# Minibinder design against a SnoaL-like protein

The target is a SnoaL-like domain-containing protein from Atheliaceae.

Target sequence: MGQTPLQSAAESLFADIAAQKTPQSLLSHFSTTETVTIQHNYVHSTSPHLFVGLHAVRSYFDLLALHWTRDDMQIQECSDDADKRQVVVKASVRWTWRRSKKSWREEFTCTLDFDEWLKVSKFVVESSPPENNCVMLAVEDMTV

Starting binder sequence: ETEEERKAAYAKVYIFFAYKGFAENGPDAKINGITLKELIELAKKYKNGEVSYDELIRILEAA

Predicted structure:
């Protein structure tokens, strides 16, 4: 089963995320030559949540590790577009709140843009909120 | 990169993750000990300068 260099880079990042590597270790996957971003899109939202810079990427993973554990990550699809230096990953993961011990499974699509050294420059996550939950639409009004 | 830039990034991501918790658990849940309505007001006060970074983090982490 042949993997492209882009697919290998994307799967390496998600393998390290699944292994709960430290935020400092995860940062090694991100570009130091381009401005990096993390962005969250929700279905029907018009105001994406955009976090810019390596400090924001560090904060993202620091806070993720501080409040949640993650396990049972399953990568369902991993497809690349070499012309765009882009990989689309469809996956799921089980989250557990450290404080409450409550767990749930999130299914997501992640689009990764890479720089010429196969480091992530853009990390876009798209997920759906649970049914009958309009929290992100309400928050959208407050962030505009 | 300044300390204030680092704090601003951390605060922005923290507030987002608190909102994401309500999106995943429902608007009636208490996440980190506060309600969604309380989180919205806290975020507004922080943005307006009425609540300091240290107070914001204290509330989010204690709750």
């Amino acid at each position: 089963m042949g993997q492209t260099p882009l697919q290998s880079a994307a799967e390496s990042l998600f393998a390290d995320i699944a292994a709960q590597k430290t935020p400092q270790s995860l940062l090694s996957h991100f570009s130091t030559t381009e401005t990096v971003t993390i962005q969250h899109n929700y279905v029907h939202s018009t105001s994406p949540h955009l976090f810019v810079g390596l400090h924001a990427v560090r904060s993202y993973f620091d806070l993720l590790a501080l409040h949640w554990t993650r396990d049972d990550m399953q990568i369902q699809e991993c497809s690349d577009d070499a012309d765009k230096r882009q990989v689309v990953v469809k996956a799921s993961v089980r989250w557990t709140w450290r404080r409450s011990k409550k767990s749930w499974r999130e299914e997501f699509t992640c689009t990764l843009d890479f720089d010429e050294w196969l480091k992530v420059s853009k990390f876009v996550v798209e997920s759906s909120p649970p049914e009958n939950n309009c929290v992100m639409l309400a928050v959208e009004d407050m962030t505009v | 990169e300044t300390e204030e830039e680092r704090k601003a990034a951390y605060a922005k991501v923290y507030i987002f993750f608190a909102y994401k918790g309500f999106a995943e658990n429902g608007p009636d849940a208490k996440i980190n000990g506060i309600t969604l309505k309380e989180l919205i007001e806290l975020a507004k006060k922080y943005k307006n300068g009425e609540v300091s970074y240290d107070e914001l983090i204290r509330i989010l982490e204690a709750a």

Every structure and outcome here is predicted, and none rests on measurement.

1. Do the binder mutations F17Y, G26S and I31W together make it stick better to the target? No, predicted binding worsens, so the starting design remains the parent sequence, the best so far. F17, in the binder's first helix, rests against target Y60, L63, L64 and W68, while loop residues G26 and I31 make no lasting contact. A hydroxyl may suit that greasy patch poorly, but the variant cannot be placed reliably and the cause is uncertain.

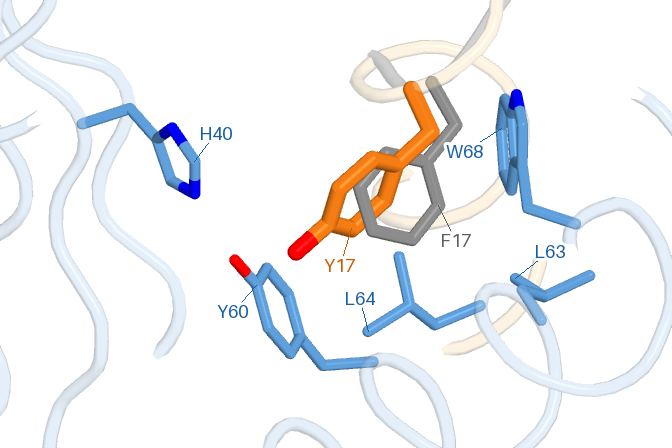
F17Y laid onto the earlier design's pose near target Y60, L63, L64 and W68, with the old side chain gray, the new one orange and target residues blue. Here and below, any dashes link polar atoms that lie close in one sampled model; the text follows the consensus of the predictions, so the two can differ.

2. Does combining F17L, E24Y and E61N favour or disfavour binding? It favours predicted binding, and all three are kept. The smaller L17 retains target L63 and L64. Y24 keeps E24's contact with target W104, adds P129 and P130, and hydrogen-bonds to E106. N61, in the third helix, just grazes target L66. No single mutation can be credited.

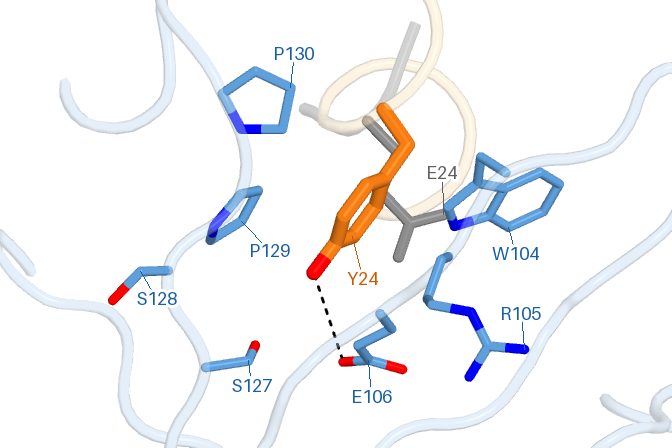
E24Y beside target W104, E106, P129 and P130.

3. Is the A9K, Y10R, V13I variant a stronger binder? No, it is predicted to be far weaker and is discarded. In the parent sequence, A9 brushes target H55, Y10 lies on S59 and L63, and V13 nestles among F51, S59, Y60 and L63. New charges or extra bulk could disrupt this close fit, though no dependable pose emerges to show how.

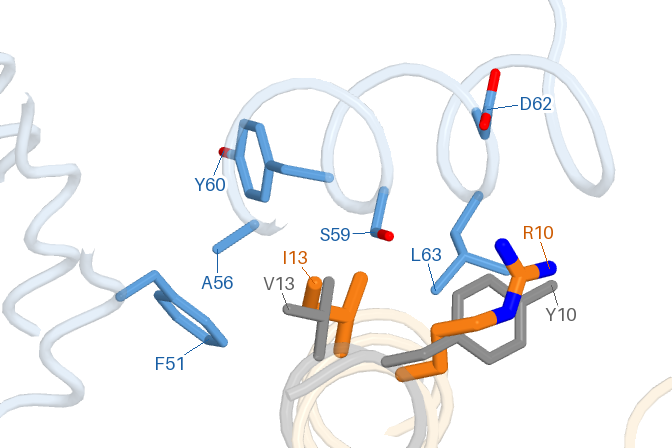
V13I and Y10R near target F51, S59, Y60 and L63.

4. Can the Y10F, K47L variant out-bind the parent sequence? No, it falls far short in the prediction and is dropped. Y10 loses its hydroxyl beside target S59 and L63. K47, in the second helix, touches target T143 and hydrogen-bonds to the V144 backbone, which a leucine side chain cannot do. With no reliable pose, this step cannot separate the two losses.

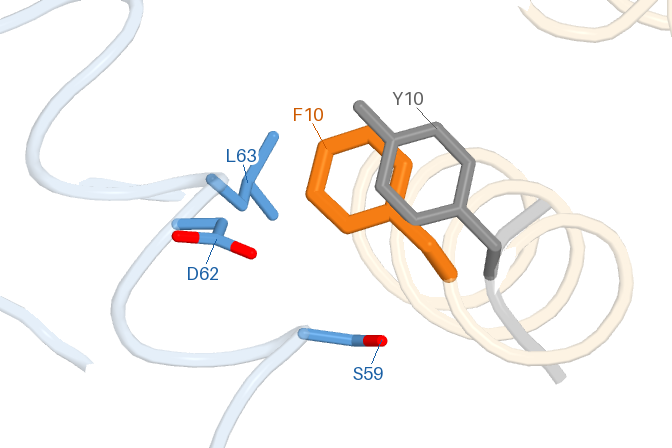
Y10F near target S59, D62 and L63.

5. True or false: Y14E with L17F would boost affinity. False; predicted affinity falls sharply, and neither is kept. Y14 lies against target L63 and H67 and hydrogen-bonds to the latter, while L17 touches L63 and L64. A charge beside these leucines, or a returning ring, may be unwelcome, but the variant's position is too uncertain to tell.

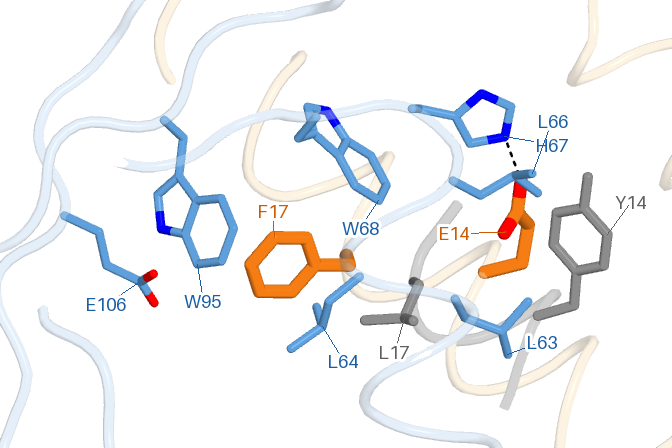
L17F and Y14E near target L63, L64, H67 and W68.

6. Could you tell me whether A18F improves affinity? Yes, predicted affinity improves greatly, and F18 joins the parent sequence. A18 has no steady partner, whereas phenylalanine reaches from the first helix to target H67 and W97. The ring probably covers aromatic surface that alanine leaves unused. Binder A23 also gains a backbone hydrogen bond with target E131.

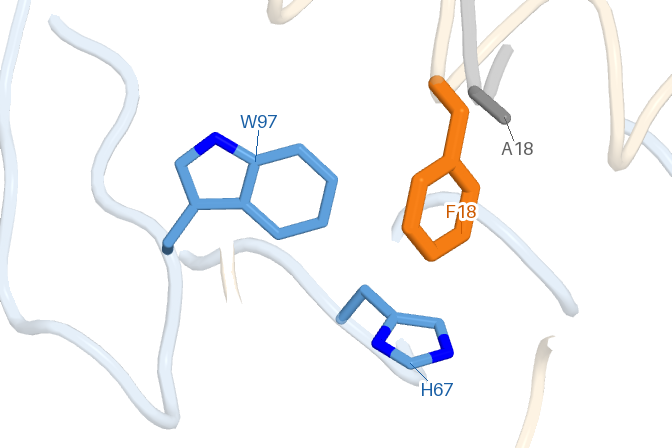
A18F beside target H67 and W97.

7. Do F16Y and A43Q make the binder stick better? No, predicted binding worsens, and the parent sequence stands. Y16 keeps F16's contacts with target H40, Y42, H49 and F51 and adds hydrogen bonds to the first two. Q43, like A43, touches target M142. Binder A23 and P27 lose hold of target E131. The new bonds may not repay the cost of burying a hydroxyl, although F16Y is not tested alone.

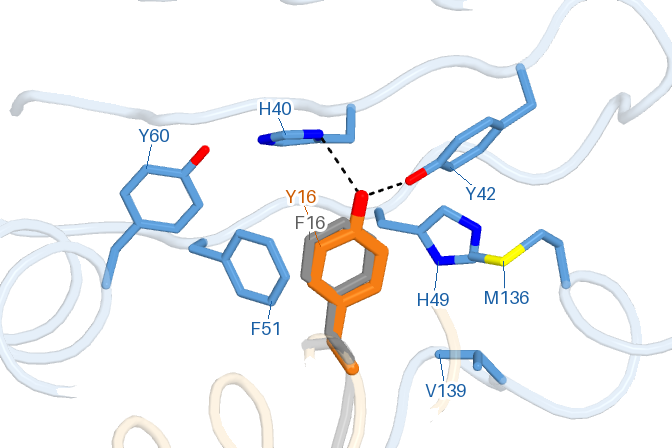
F16Y among target H40, Y42, H49 and F51.

8. Does the set A9I, Y19L and L36F favour or disfavour binding? It does neither in the prediction, so it is left out. I9 adds target H55 to A56, F36 adds target A138 to V135, and L19 keeps target V139 but loses M142. Contacts with target E131 also disappear, so gains and losses may cancel.

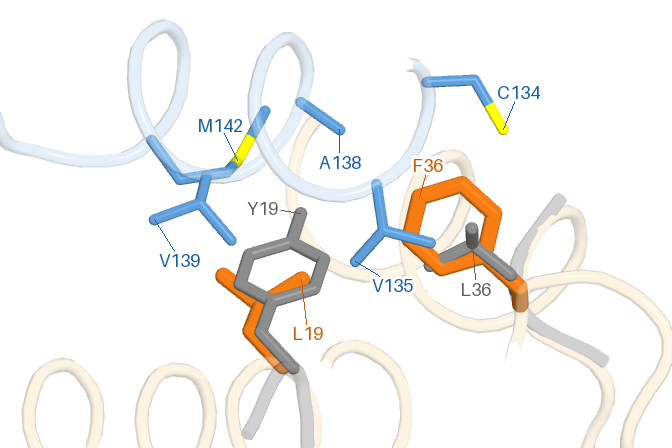
Y19L and L36F near target V135, A138, V139 and M142.

9. Is the L17I, A23I variant a stronger binder? No, it is predicted to be weaker and is set aside. I17 trades target L63 for W68. I23 adds target Y42 and M136, and its backbone bonds to N133 instead of E131. Branched side chains may fit these sites less comfortably, despite touching more residues.

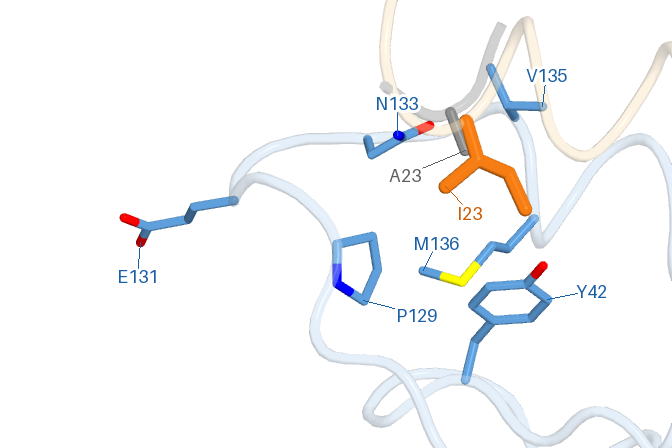
A23I near target Y42, E131, N133 and M136.

10. Can the Y14V, Y24E variant out-bind the parent sequence? Yes, it is predicted to, and both mutations carry forward. V14 keeps target L63 but gives up H67. The restored E24 keeps target W104, loses the two prolines and sits near the like charge of E106. These losses do not explain the gain. The interface may settle better overall, since binder F16 and Y19 now reach target M136, and L17 reaches W68.

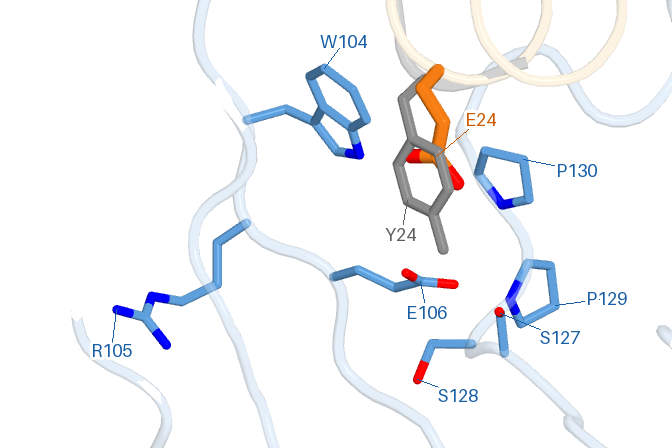
Y24E beside target W104, E106, P129 and P130.

11. True or false: N25L would boost affinity. True, predicted affinity rises, and L25 is adopted. Late in the first helix, this position switches from touching target W104 to touching K102. Leucine may pair well with lysine's hydrocarbon stem, and it generally suits a helix better than asparagine does.

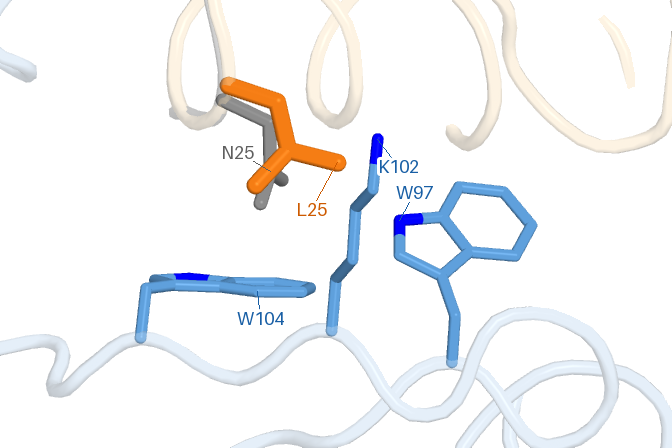
N25L near target W97, K102 and W104.

12. Could you tell me whether N61E improves affinity? No, predicted affinity drops, so N61 stays. Both side chains touch target L66, but only asparagine hydrogen-bonds to H67. Losing that bond, or bringing a charge beside leucine, plausibly explains the decline.

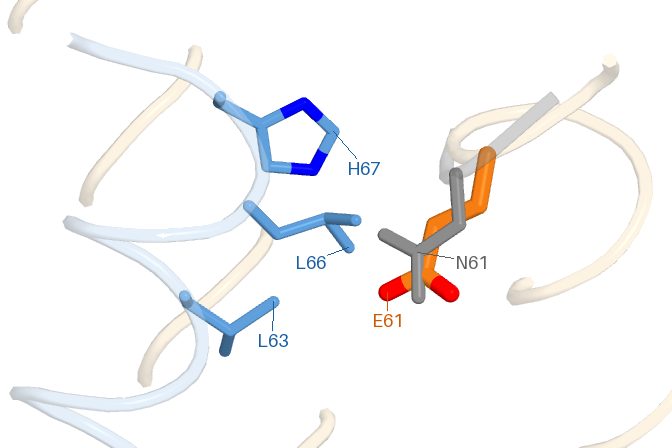
N61E beside target L63, L66 and H67.

13. Does Y10F alone make the binder stick better? No, predicted binding is far worse, and Y10 is retained. The variant has no trustworthy pose, so this mutation could account for step 4 by itself. The hydroxyl appears important, although Y10's contacts with target S59 and L63 include no hydrogen bond that would explain why.

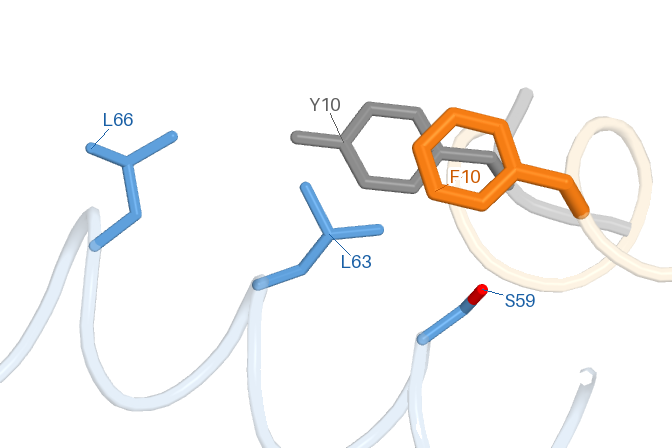
Y10F near target S59, L63 and L66.

14. Does R6K favour or disfavour binding? It does neither in the prediction, and R6 remains. Arginine only skims target H55, while lysine rests against it. The swap preserves positive charge near the start of the first helix, where the closer contact seems to matter little.

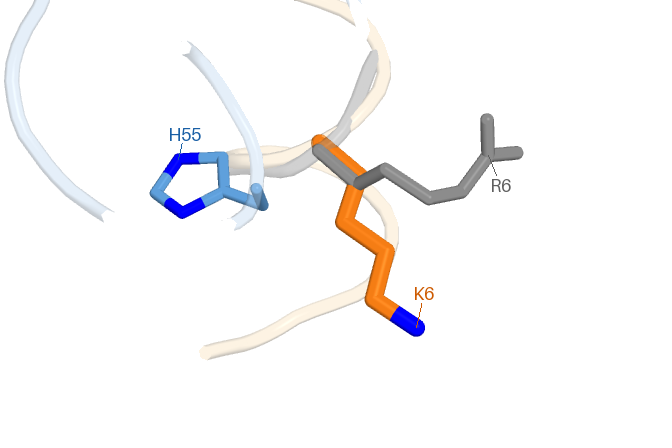
R6K beside target H55.

15. Is the L17F, K20R, L25F variant a stronger binder? No, it is predicted to be far weaker and is not kept. F17 adds target H67, and F25 spreads over target W97, K102, S103 and W104. R20 preserves the hydrogen bond to target Y42 and the salt bridge to E106, but loses W68. Meanwhile, binder E1 and A9 lose target H55 and A56, and binder K12 loses its bond to the target's L50 backbone. The combined bulk may lever that end of the helix out of place.

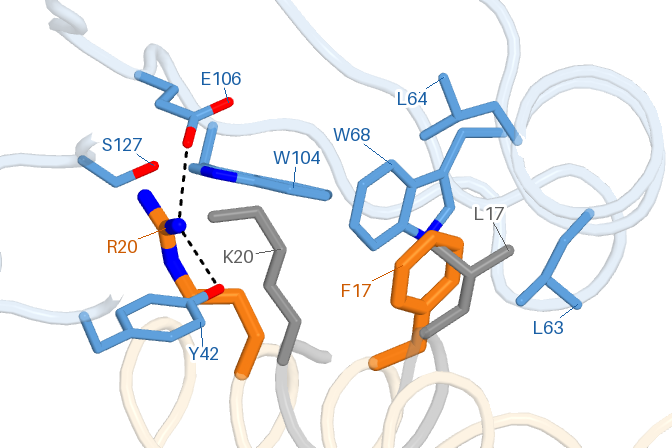
K20R and L17F near target Y42, L63, L64, W68 and E106.

16. Can the Y19L variant out-bind the parent sequence? No, the prediction is a tie, and Y19 stays. Both residues touch target M136 and V139, suggesting that hydrophobic contact here does not require a ring.

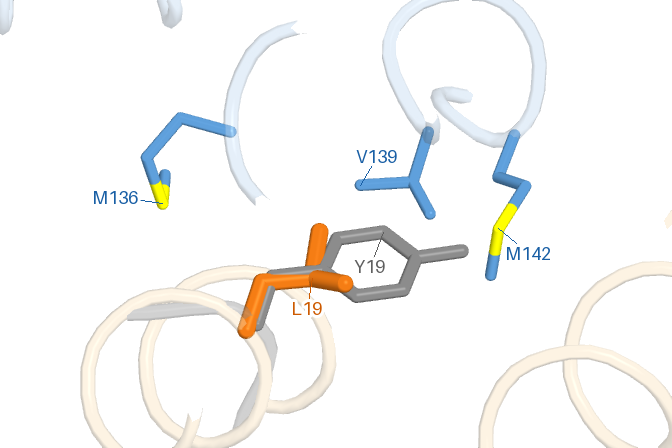
Y19L near target M136, V139 and M142.

The best design comes from step 11 and carries Y14V, F17L, A18F, N25L and E61N. It is predicted to bind far better than the start, with a confidently modelled interface.

Final binder sequence: ETEEERKAAYAKVVIFLFYKGFAELGPDAKINGITLKELIELAKKYKNGEVSYDELIRILNAA

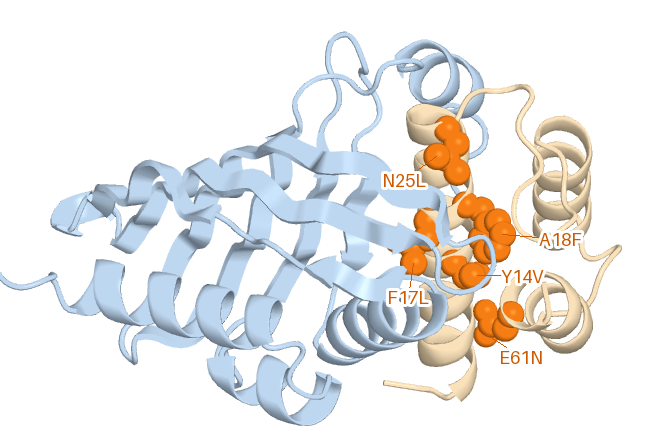
The final complex, with the target pale blue, the binder pale orange and side chains that differ from the start as orange spheres.

The predictions favour a largely hydrophobic face on the binder's first helix. Binder Y10, V13, V14 and L17 gather around target L63, while binder F16 meets target H40, Y42, H49 and F51. Single mutations give the clearest support for an aromatic ring at binder position 18 against target H67 and W97, tyrosine at 10, leucine at 25 against target K102, and asparagine at 61 bonding to target H67. Binder K12 and K20 add polar links to the target's L50 backbone and E106, respectively. Position 19 accepts tyrosine or leucine, and position 6 arginine or lysine.

The predictions argue against removing the Y10 hydroxyl or putting glutamate at 61. Less certainly, because these come from combined mutations, they discourage charges at 9, 10 and 14, a hydroxyl at 16, aromatic or beta-branched replacements for L17, and extra bulk at 13, 20, 23 and 25. Well-fitted side chains appear to serve this target better than those that simply touch more of it.